The target, an ArsR/SmtB family transcription factor from Xanthovirga aplysinae (possibly just one domain of it): MDRLEFQAEFCKCLSDQTRIRMFELLLKNKRMQVSAFQEELQIPQSKTSRHLIYMKNIRVMKAEQDGNAVFYFLNPEYLQLAKDIFRAFKKFEQKQLAK

The starting binder, a nanobody: DVQLVESGGGLVQAGGSLRLSCAASGFTFSSYNMYWGRQAPGKGREWVSGISSLFDATAYASSVKGRFTISRDNAKNTLYLQMNNLKPEDTALYYCVKPKGPFAGASSLSDDLAYWGQGTQVTVSS

The two are predicted to dock like this:
């Protein structure tokens, strides 16, 4: 995947409310199991897994095995980009509150 | 029926702390920006603090920044205001405020654009 293709896929990843919440959770918790996403987001396992598999396939997320558990985390190569984008979202919301 | 019920006010000495709570019902609490407002004796209503439904974003009036902390618990439909280092000028009736629109800002908290609770009295003695 070239750089422009990745940038387009990353923006497409953020065009879904559930995936925005998954990003937010991983920025707070660093890594999470599928069951933790289900509990926090109140969505079924099938929907949770579909989003996580999609994000892994475009390399926005990675998975690691730790004993019997599989954990998802943001790809370290894009972690700072994700932090910067969500900081901008938060700043925008702070400005809207004060208007 | 939107209902906003404030509690936790009282009499406190300057430098003290209080924690206000607002029990909210009659709407999808987690979908709305929420605000604290106040009205000091003989003065108009003023905005104190706001909290977004998104990204844990918060904002404060300059007079309370660094001393007050707004928070929310969406599972309990409850809004909070932690007030530290209270000053006599913080004496006011404190209101929980729900905007009518989910994106309304602090300048859009008039009676025709927002629901205001009955308020809880905070009195700070010197």
């Amino acid at each position: 995947m070239d750089r422009l293709e990745f940038q387009a896929e990353f923006c497409k990843c953020l065009s879904d409310q559930t995936r925005i919440r998954m990003f937010e959770l991983l920025l707070k918790n660093k890594r999470m199991q599928v069951s933790a996403f289900q509990e926090e987001l109140q969505i079924p396992q099938s929907k949770t897994s579909r989003h996580l598999i999609y994000m892994k396939n475009i390399r926005v997320m990675k998975a690691e095995q730790d004993g019997n558990a599989v954990f998802y985390f943001l790809n370290p190569e894009y972690l700072q980009l994700a932090k910067d984008i969500f900081r901008a979202f938060k700043k925008f919301e702070q400005k809207q509150l004060a208007k | 029926d939107v209902q906003l019920v404030e509690s936790g006010g009282g009499l406190v000495q300057a430098g003290g702390s209080l924690r206000l709570s607002c029990a909210a019902s009659g709407f999808t609490f987690s979908s709305y920006n929420m605000y604290w407002g106040r009205q000091a004796p003989g003065k108009g209503r003023e905005w104190v603090s706001g909290i977004s439904s998104l990204f844990d974003a918060t904002a404060y009036a300059s007079s309370v920044k660094g001393r007050f902390t707004i928070s929310r618990d969406n599972a309990k439909n409850t809004l909070y205001l932690q007030m530290n280092n209270l000053k006599p000028e913080d004496t006011a009736l404190y209101y929980c405020v729900k905007p009518k629109g989910p994106f309304a800002g602090a300048s859009s908290l008039s009676d025709d654009l927002a629901y205001w609770g009955q308020g809880t009295q905070v009195t700070v003695s010197s």

Residues are counted straight along each chain as shown, not by an antibody numbering scheme. Everything here about structure and binding is computed; nothing has been measured.

The site is mostly helical and mixes grease with charge. On the target, I20, F86 and F89 form a hydrophobic patch, with E24, K28, K90 and E93 around it. Nearby, L97 and A98 lead into K99 at the end of the chain. The starting nanobody puts F55 of CDR2 on the hydrophobic patch. Its N33, Y35, S52 and A59 gather around the target's L97, while A106 and S107 of CDR3 pair with the target's backbone at L97 and K99. Each design below changes the best binder so far, which I'll call the reference.

The first design is D56T, in CDR2. D56 forms a salt bridge with the target's K28 but also sits close to E24, which carries the same negative charge. Applied to this binder, D56T is predicted to be neutral for binding the target, so the reference stays. T56 makes only slight contact with E24 and K90. Perhaps losing the attraction to K28 is offset by losing the repulsion from E24.

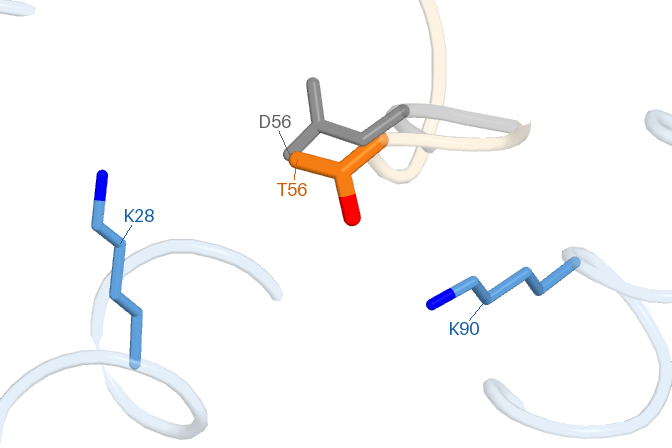
Close-up of D56T, with the old side chain in gray, the new one in orange and the target's K28 and K90 in blue. Each close-up shows one of several predicted models, with close polar atoms joined by dashes; only those that persist from model to model count as bonds in the text.

Next is I51L, also in CDR2. I51 lies at the edge of the interface, just grazing the target's L97. Predicted binding strength for the I51L variant seems level with the reference, which is kept. L51 grazes L97 in the same way. Nearby, A59 picks up contact with the target's A98, while T58 loses its backbone H-bond to Q94. Leucine and isoleucine are so alike in size and greasiness that a small effect is no surprise.

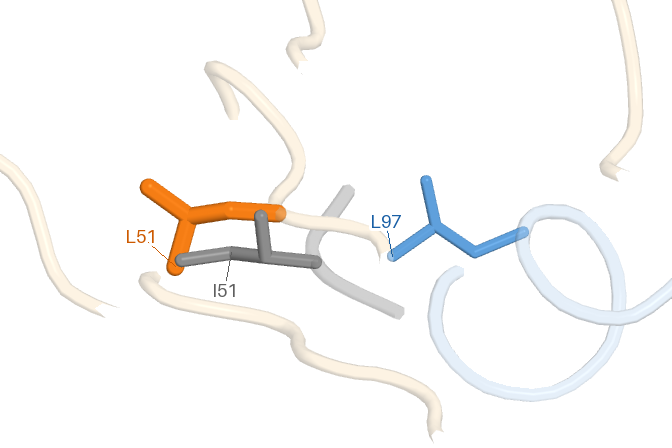
Close-up of I51L beside the target's L97.

The third design makes two replacements, F55W in CDR2 and G105V in CDR3. F55 is the big hydrophobic contact, resting against I20, F86, F89, K90 and E93 of the target. G105 lies lightly against Q96, L97 and K99. The effect of the pair is predicted to be neutral for binding, and the reference doesn't change. W55 keeps all of F55's contacts and adds E24, while V105 sits against Q96 and K99. D56 is no longer close to E24. The likely reading is that another large aromatic can fill the same place, though with two changes at once, one could be masking the other.

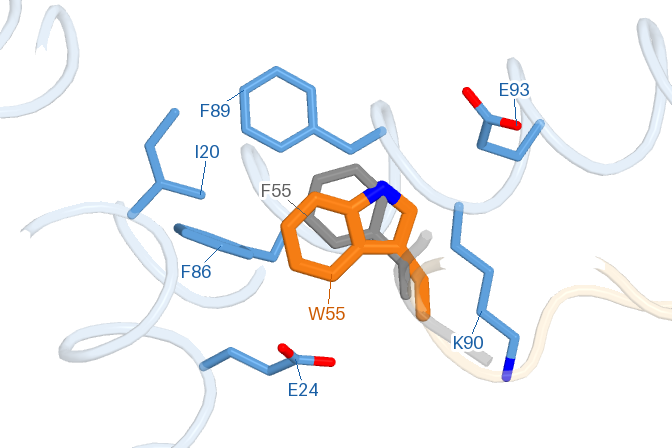
Close-up of F55W with the target's I20, E24, F86, F89, K90 and E93.

Then comes T58H in CDR2. T58 holds the target's Q94 through a backbone H-bond, so its side chain isn't what makes that contact. For T58H, the predicted affinity shows parity with the reference, which stays in place. H58 keeps the same backbone H-bond to Q94. That probably explains the result, since the replacement alters only the side chain.

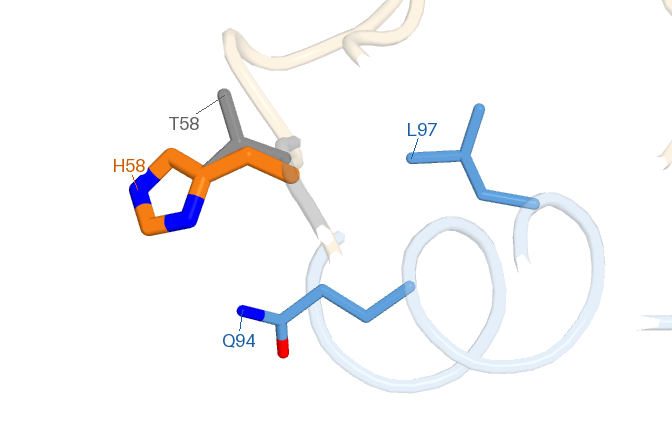
Close-up of T58H with the target's Q94 and L97.

The next design returns to the hydrophobic patch with F55I alone. F55 still covers I20, F86, F89, K90 and E93 of the target. Applied to this binder, F55I is predicted to be strongly detrimental to binding the target, and it is dropped. The model no longer settles on a trustworthy placement, so there are no new contacts to read. Isoleucine is hydrophobic too, but it is smaller and has no aromatic ring, so it probably can't cover the patch as phenylalanine does.

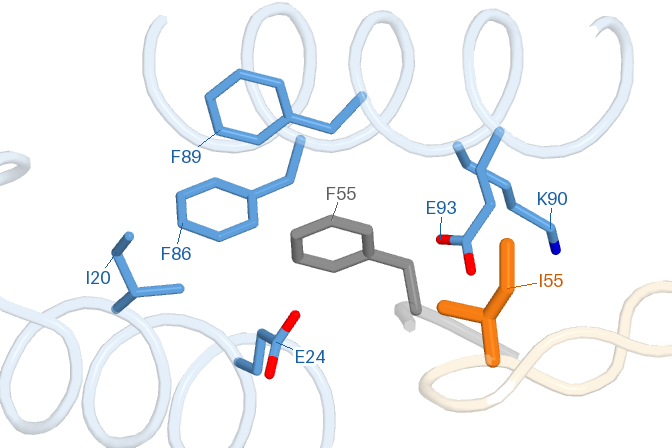
Close-up of F55I with the target's I20, E24, F86, F89, K90 and E93.

Two glycines change in the design after that, G50F in CDR2 and G105M in CDR3. G50 only brushes the target's L97, and G105 makes light contact with Q96, L97 and K99. Predicted binding strength for the G50F and G105M variant seems far lower than for the reference, which remains as it was. No dependable complex comes out of the modelling. Both replacements put a bulky side chain where there was none, so crowding is a fair guess, but the design can't say which position matters more.

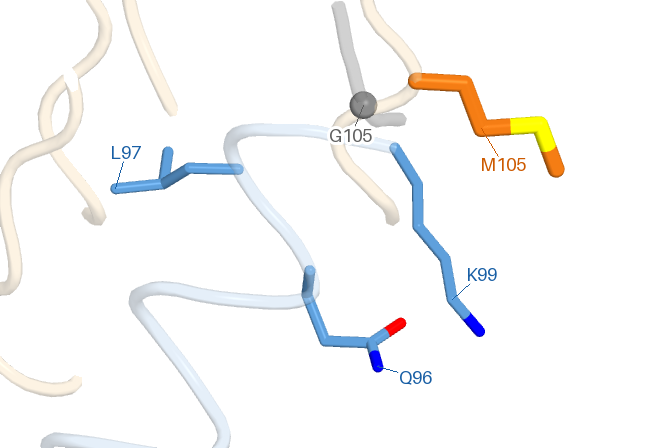
Close-up of G105M, laid onto the earlier design's pose, with the target's Q96, L97 and K99.

S52K in CDR2 and S107Y in CDR3 are tried together next. S52 has an H-bond to the target's E93 and touches L97. S107 bonds to K99 through its own backbone and also through its side chain, which reaches K99's backbone. The effect of the pair is predicted to be very unfavorable for binding, and the reference is retained. Neither new residue can be placed with confidence. A lysine's charge ought to suit E93, so the added size at one or both positions is the likelier problem.

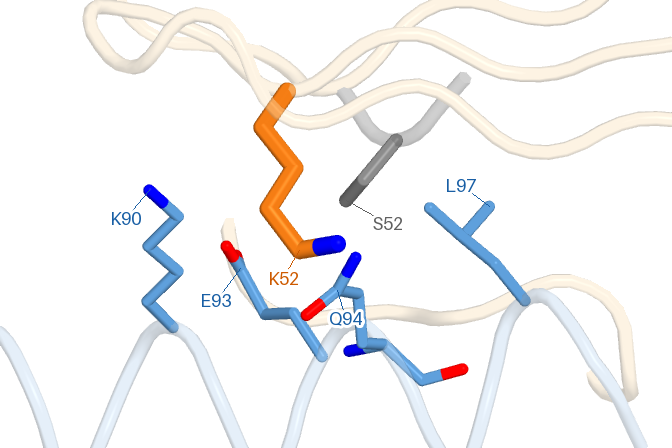
Close-up of S52K with the target's K90, E93, Q94 and L97.

A57S is a much smaller replacement in CDR2, adding a single hydroxyl. A57 rests against E93 and Q94 of the target. For A57S, the predicted affinity shows a large loss, and the reference carries on unchanged. The computed complex becomes unreliable, and the contacts don't really explain why. It may be that this spot has little room for even a small polar addition, but that is a tentative reading.

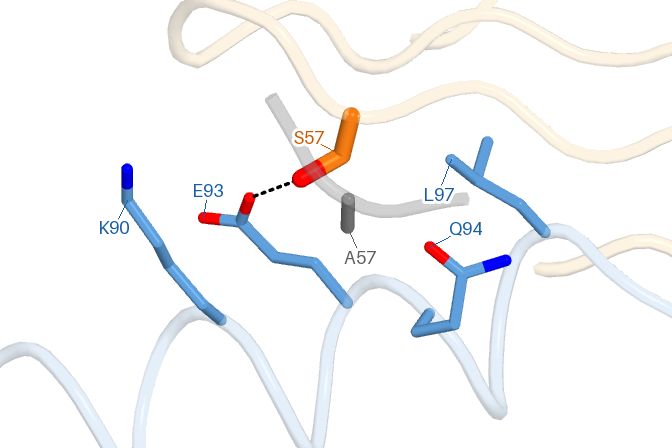
Close-up of A57S with the target's K90, E93, Q94 and L97.

S30K moves to CDR1. S30 has no steady contact with the target. Applied to this binder, S30K is predicted to be beneficial for binding the target, so it becomes the new reference. K30 comes within light reach of E40 and Q42. A positive charge near a glutamate is a plausible source of the gain, even though the contact looks slim.

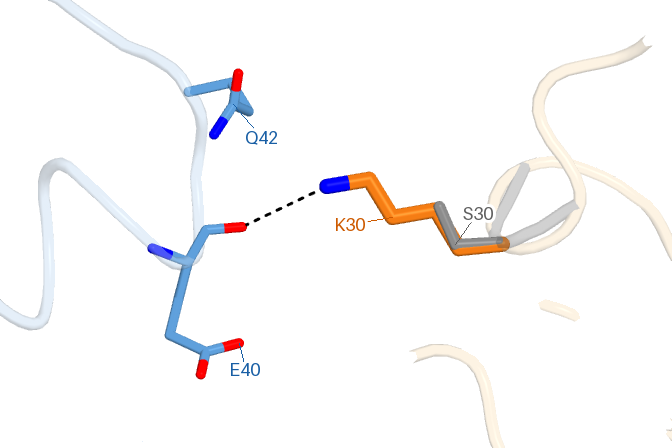
Close-up of S30K near the target's E40 and Q42, with the old binder laid onto the new pose.

With K30 in place, the next design combines F55Y in CDR2 with P102R in CDR3. In this reference, F55 touches I20, E24, F86, F89, K90 and E93 of the target and has a backbone H-bond to E24. P102 has no steady contact. Predicted binding strength for the F55Y and P102R variant seems higher than for the reference, and both replacements are carried forward. Y55 keeps every contact F55 had, including the backbone bond, and R102 still touches nothing steadily. Tyrosine keeps the aromatic ring the patch seems to need, but the contacts don't show where the gain comes from or which replacement supplies it.

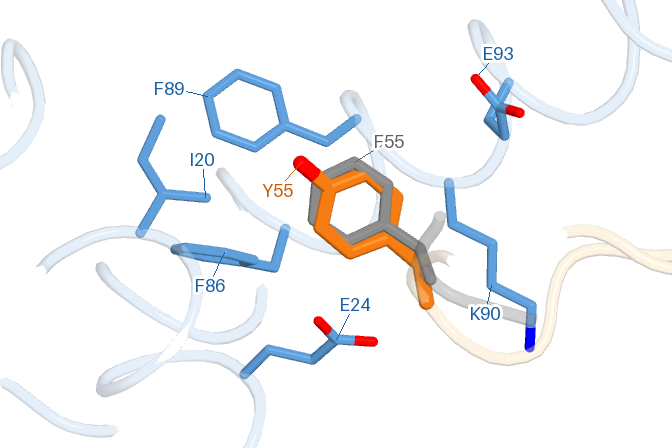
Close-up of F55Y with the target's I20, E24, F86, F89, K90 and E93.

Y35K in CDR1 and A59L in CDR2 follow as a pair. Y35 touches L97 of the target, and its side chain has an H-bond to L97's backbone. A59 also lies against L97. The effect of the pair is predicted to be very unfavorable for binding, and neither is kept. The model gives no pose worth trusting. Lysine swaps an aromatic ring for a flexible charged chain beside a leucine, and A59L adds bulk, so either could be to blame.

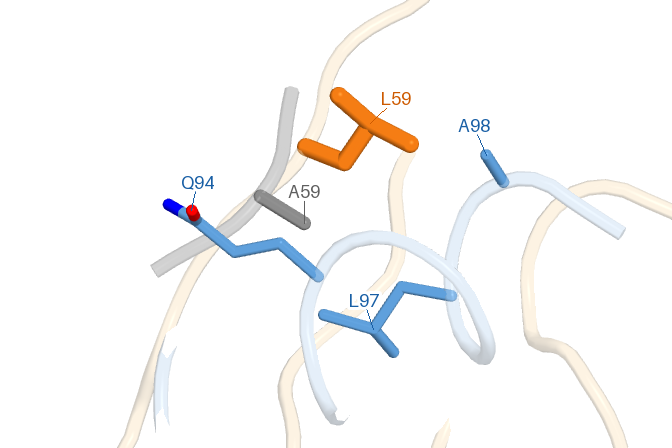
Close-up of A59L with the target's Q94, L97 and A98.

S110T is a single replacement in CDR3, at a position with no steady contact with the target. For S110T, the predicted affinity shows parity with the reference, which stays. T110 doesn't touch the target steadily either. A small, similar side chain away from the contacts would be expected to change little.

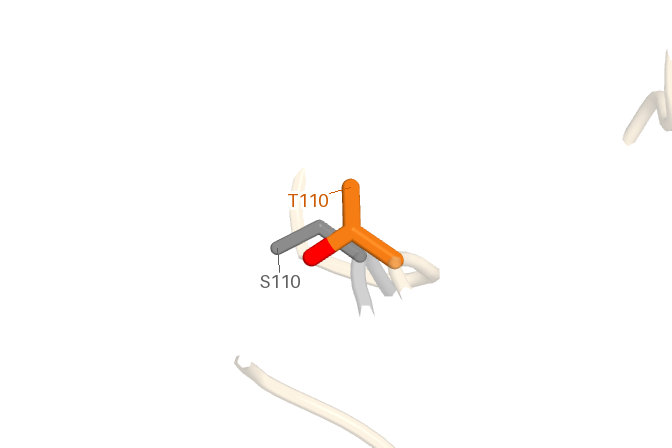
Close-up of S110T, where no target residue is close enough to be drawn.

CDR2 takes two replacements in the next design, S52Y and A59P. S52 has its H-bond to the target's E93 and touches both E93 and L97, while A59 sits against L97. Applied to this binder, the pair is predicted to be strongly detrimental to binding the target, and the reference is unchanged. Again there is no reliable placement. Tyrosine is far larger than serine, and proline restricts the backbone, so both are suspects and the design doesn't separate them.

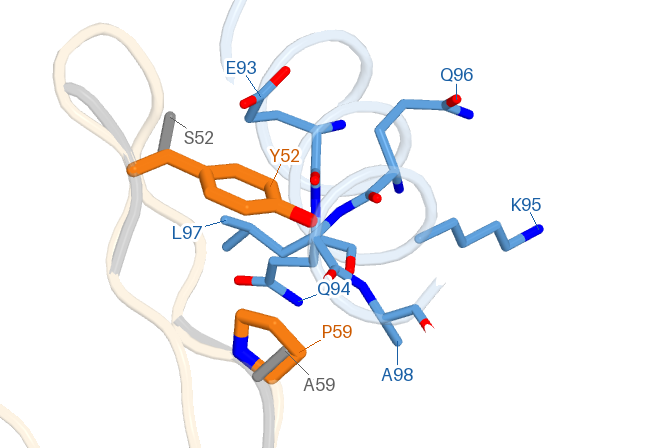
Close-up of S52Y and A59P, laid onto the earlier design's pose, with the target's E93, Q94, K95, Q96, L97 and A98.

K30R in CDR1 is tried alongside G50E in CDR2. In the current reference, K30's side chain has an H-bond to the backbone of the target's E40. G50 still only brushes L97. Predicted binding strength for the K30R and G50E variant seems far lower than for the reference, so K30 and G50 both stay. The modelled interface can't be trusted here. K30R keeps the positive charge, so I'd suspect G50E first, since it puts a larger, charged side chain near a leucine. That is still an inference, as K30R isn't tested alone.

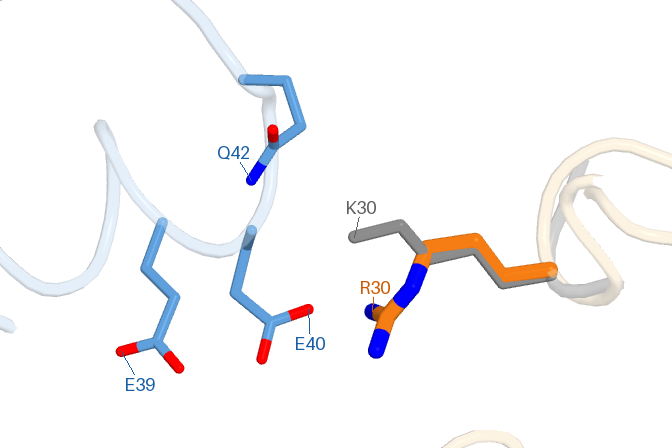
Close-up of K30R, laid onto the earlier design's pose, with the target's E39, E40 and Q42.

The next pair is Y55Q in CDR2 and S107T in CDR3. Y55 covers I20, E24, F86, F89, K90 and E93 of the target, with its backbone bonded to E24. S107 holds K99 through both its backbone and its side chain. The effect of the pair is predicted to be very unfavorable for binding, and the reference holds. No convincing pose emerges. Glutamine is polar and has no ring, which suits a greasy patch poorly, though S107T may contribute as well.

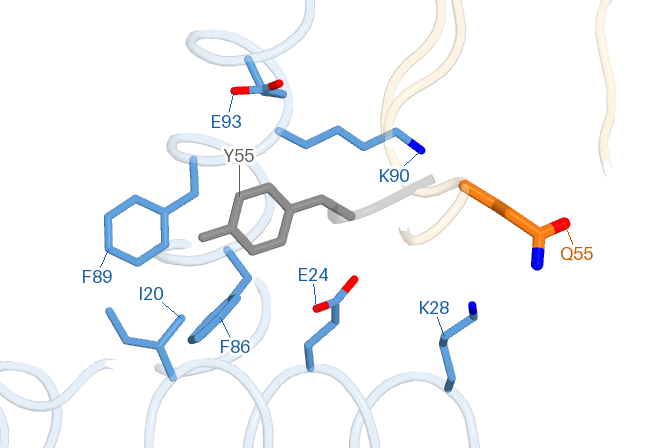
Close-up of Y55Q, laid onto the earlier design's pose, with the target's I20, E24, K28, F86, F89, K90 and E93.

N33L in CDR1 is joined by A59L in CDR2. Both N33 and A59 lie against the target's L97. For this pair, the predicted affinity shows a large loss, and the reference stays put. The model can't place the binder reliably. Leucine next to leucine sounds attractive on paper, so greasiness alone evidently isn't enough. Added bulk at A59 is one possible cause, but N33L can't be cleared.

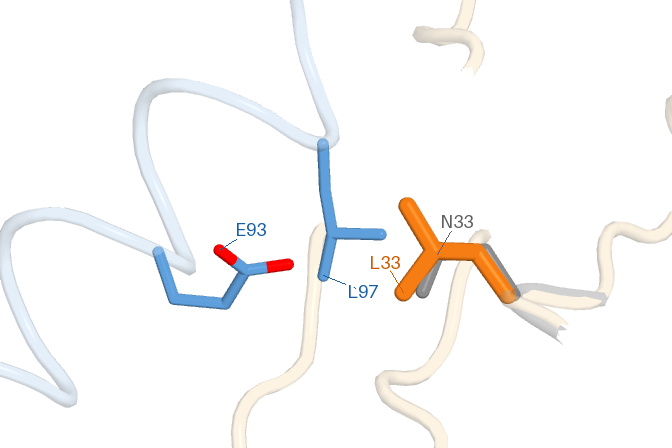
Close-up of N33L, laid onto the earlier design's pose, with the target's E93 and L97.

Then I51F in CDR2 is paired with S107G in CDR3. I51 just grazes the target's L97. S107 has its backbone pairing with K99 plus the side-chain H-bond to K99's backbone. Applied to this binder, the pair is predicted to be beneficial for binding the target, and it becomes the reference. F51 still only grazes L97. G107 keeps the backbone pairing with K99 but, having no side chain, gives up the other bond. The listed contacts therefore don't account for the gain, and its source could be either replacement or both.

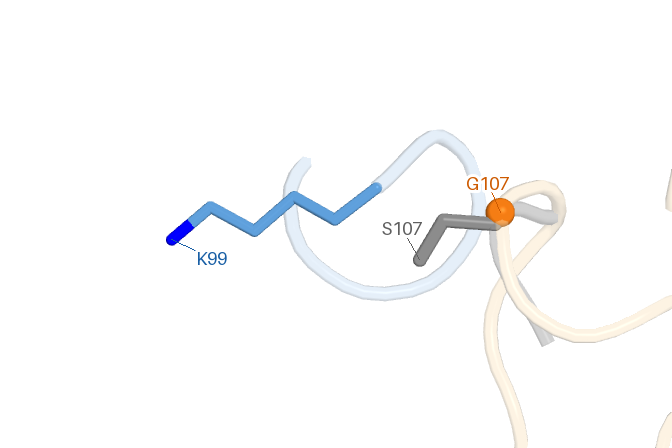
Close-up of S107G with the target's K99.

That last design is the overall best, predicted to bind far better than the starting nanobody, with a modelled interface of moderate confidence. It carries S30K, I51F, F55Y, P102R and S107G: DVQLVESGGGLVQAGGSLRLSCAASGFTFKSYNMYWGRQAPGKGREWVSGFSSLYDATAYASSVKGRFTISRDNAKNTLYLQMNNLKPEDTALYYCVKPKGRFAGAGSLSDDLAYWGQGTQVTVSS

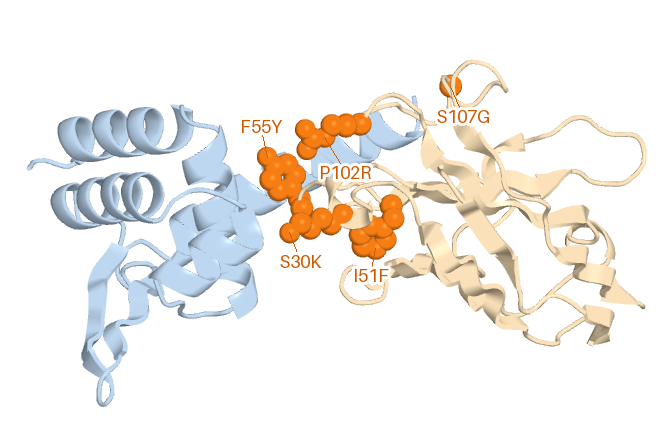
The whole final complex, with the target in pale blue, the binder in pale orange and the side chains that differ from the start shown as orange spheres.

So what does this target want from a binder? Above all, the predictions favor a large aromatic at position 55, set against the target's I20, F86 and F89. Phenylalanine, tyrosine and tryptophan all keep that contact in the models. Isoleucine fails on its own, and glutamine fails in a pair.

Around the target's L97, E93 and Q94, they favor leaving small residues alone. A57 doesn't tolerate even serine. Every design that enlarges G50 or S52, or puts leucine or proline at A59, is predicted to do far worse, though always with a second replacement present. N33 and Y35 are best kept for the same reason, with the same doubt.

At position 30, a lysine that can reach the target's E40 is favored, and this is the one gain that comes from a single replacement. At 107, the backbone pairing with K99 seems to matter more than the side chain. Glycine appears in a better design, while tyrosine and threonine appear only in failed pairs.

Positions 56, 58 and 110 look forgiving for the replacements tried, and 51 accepts leucine. What to avoid is bulk or charge pushed into the tight CDR2 contacts, and anything without an aromatic ring at 55.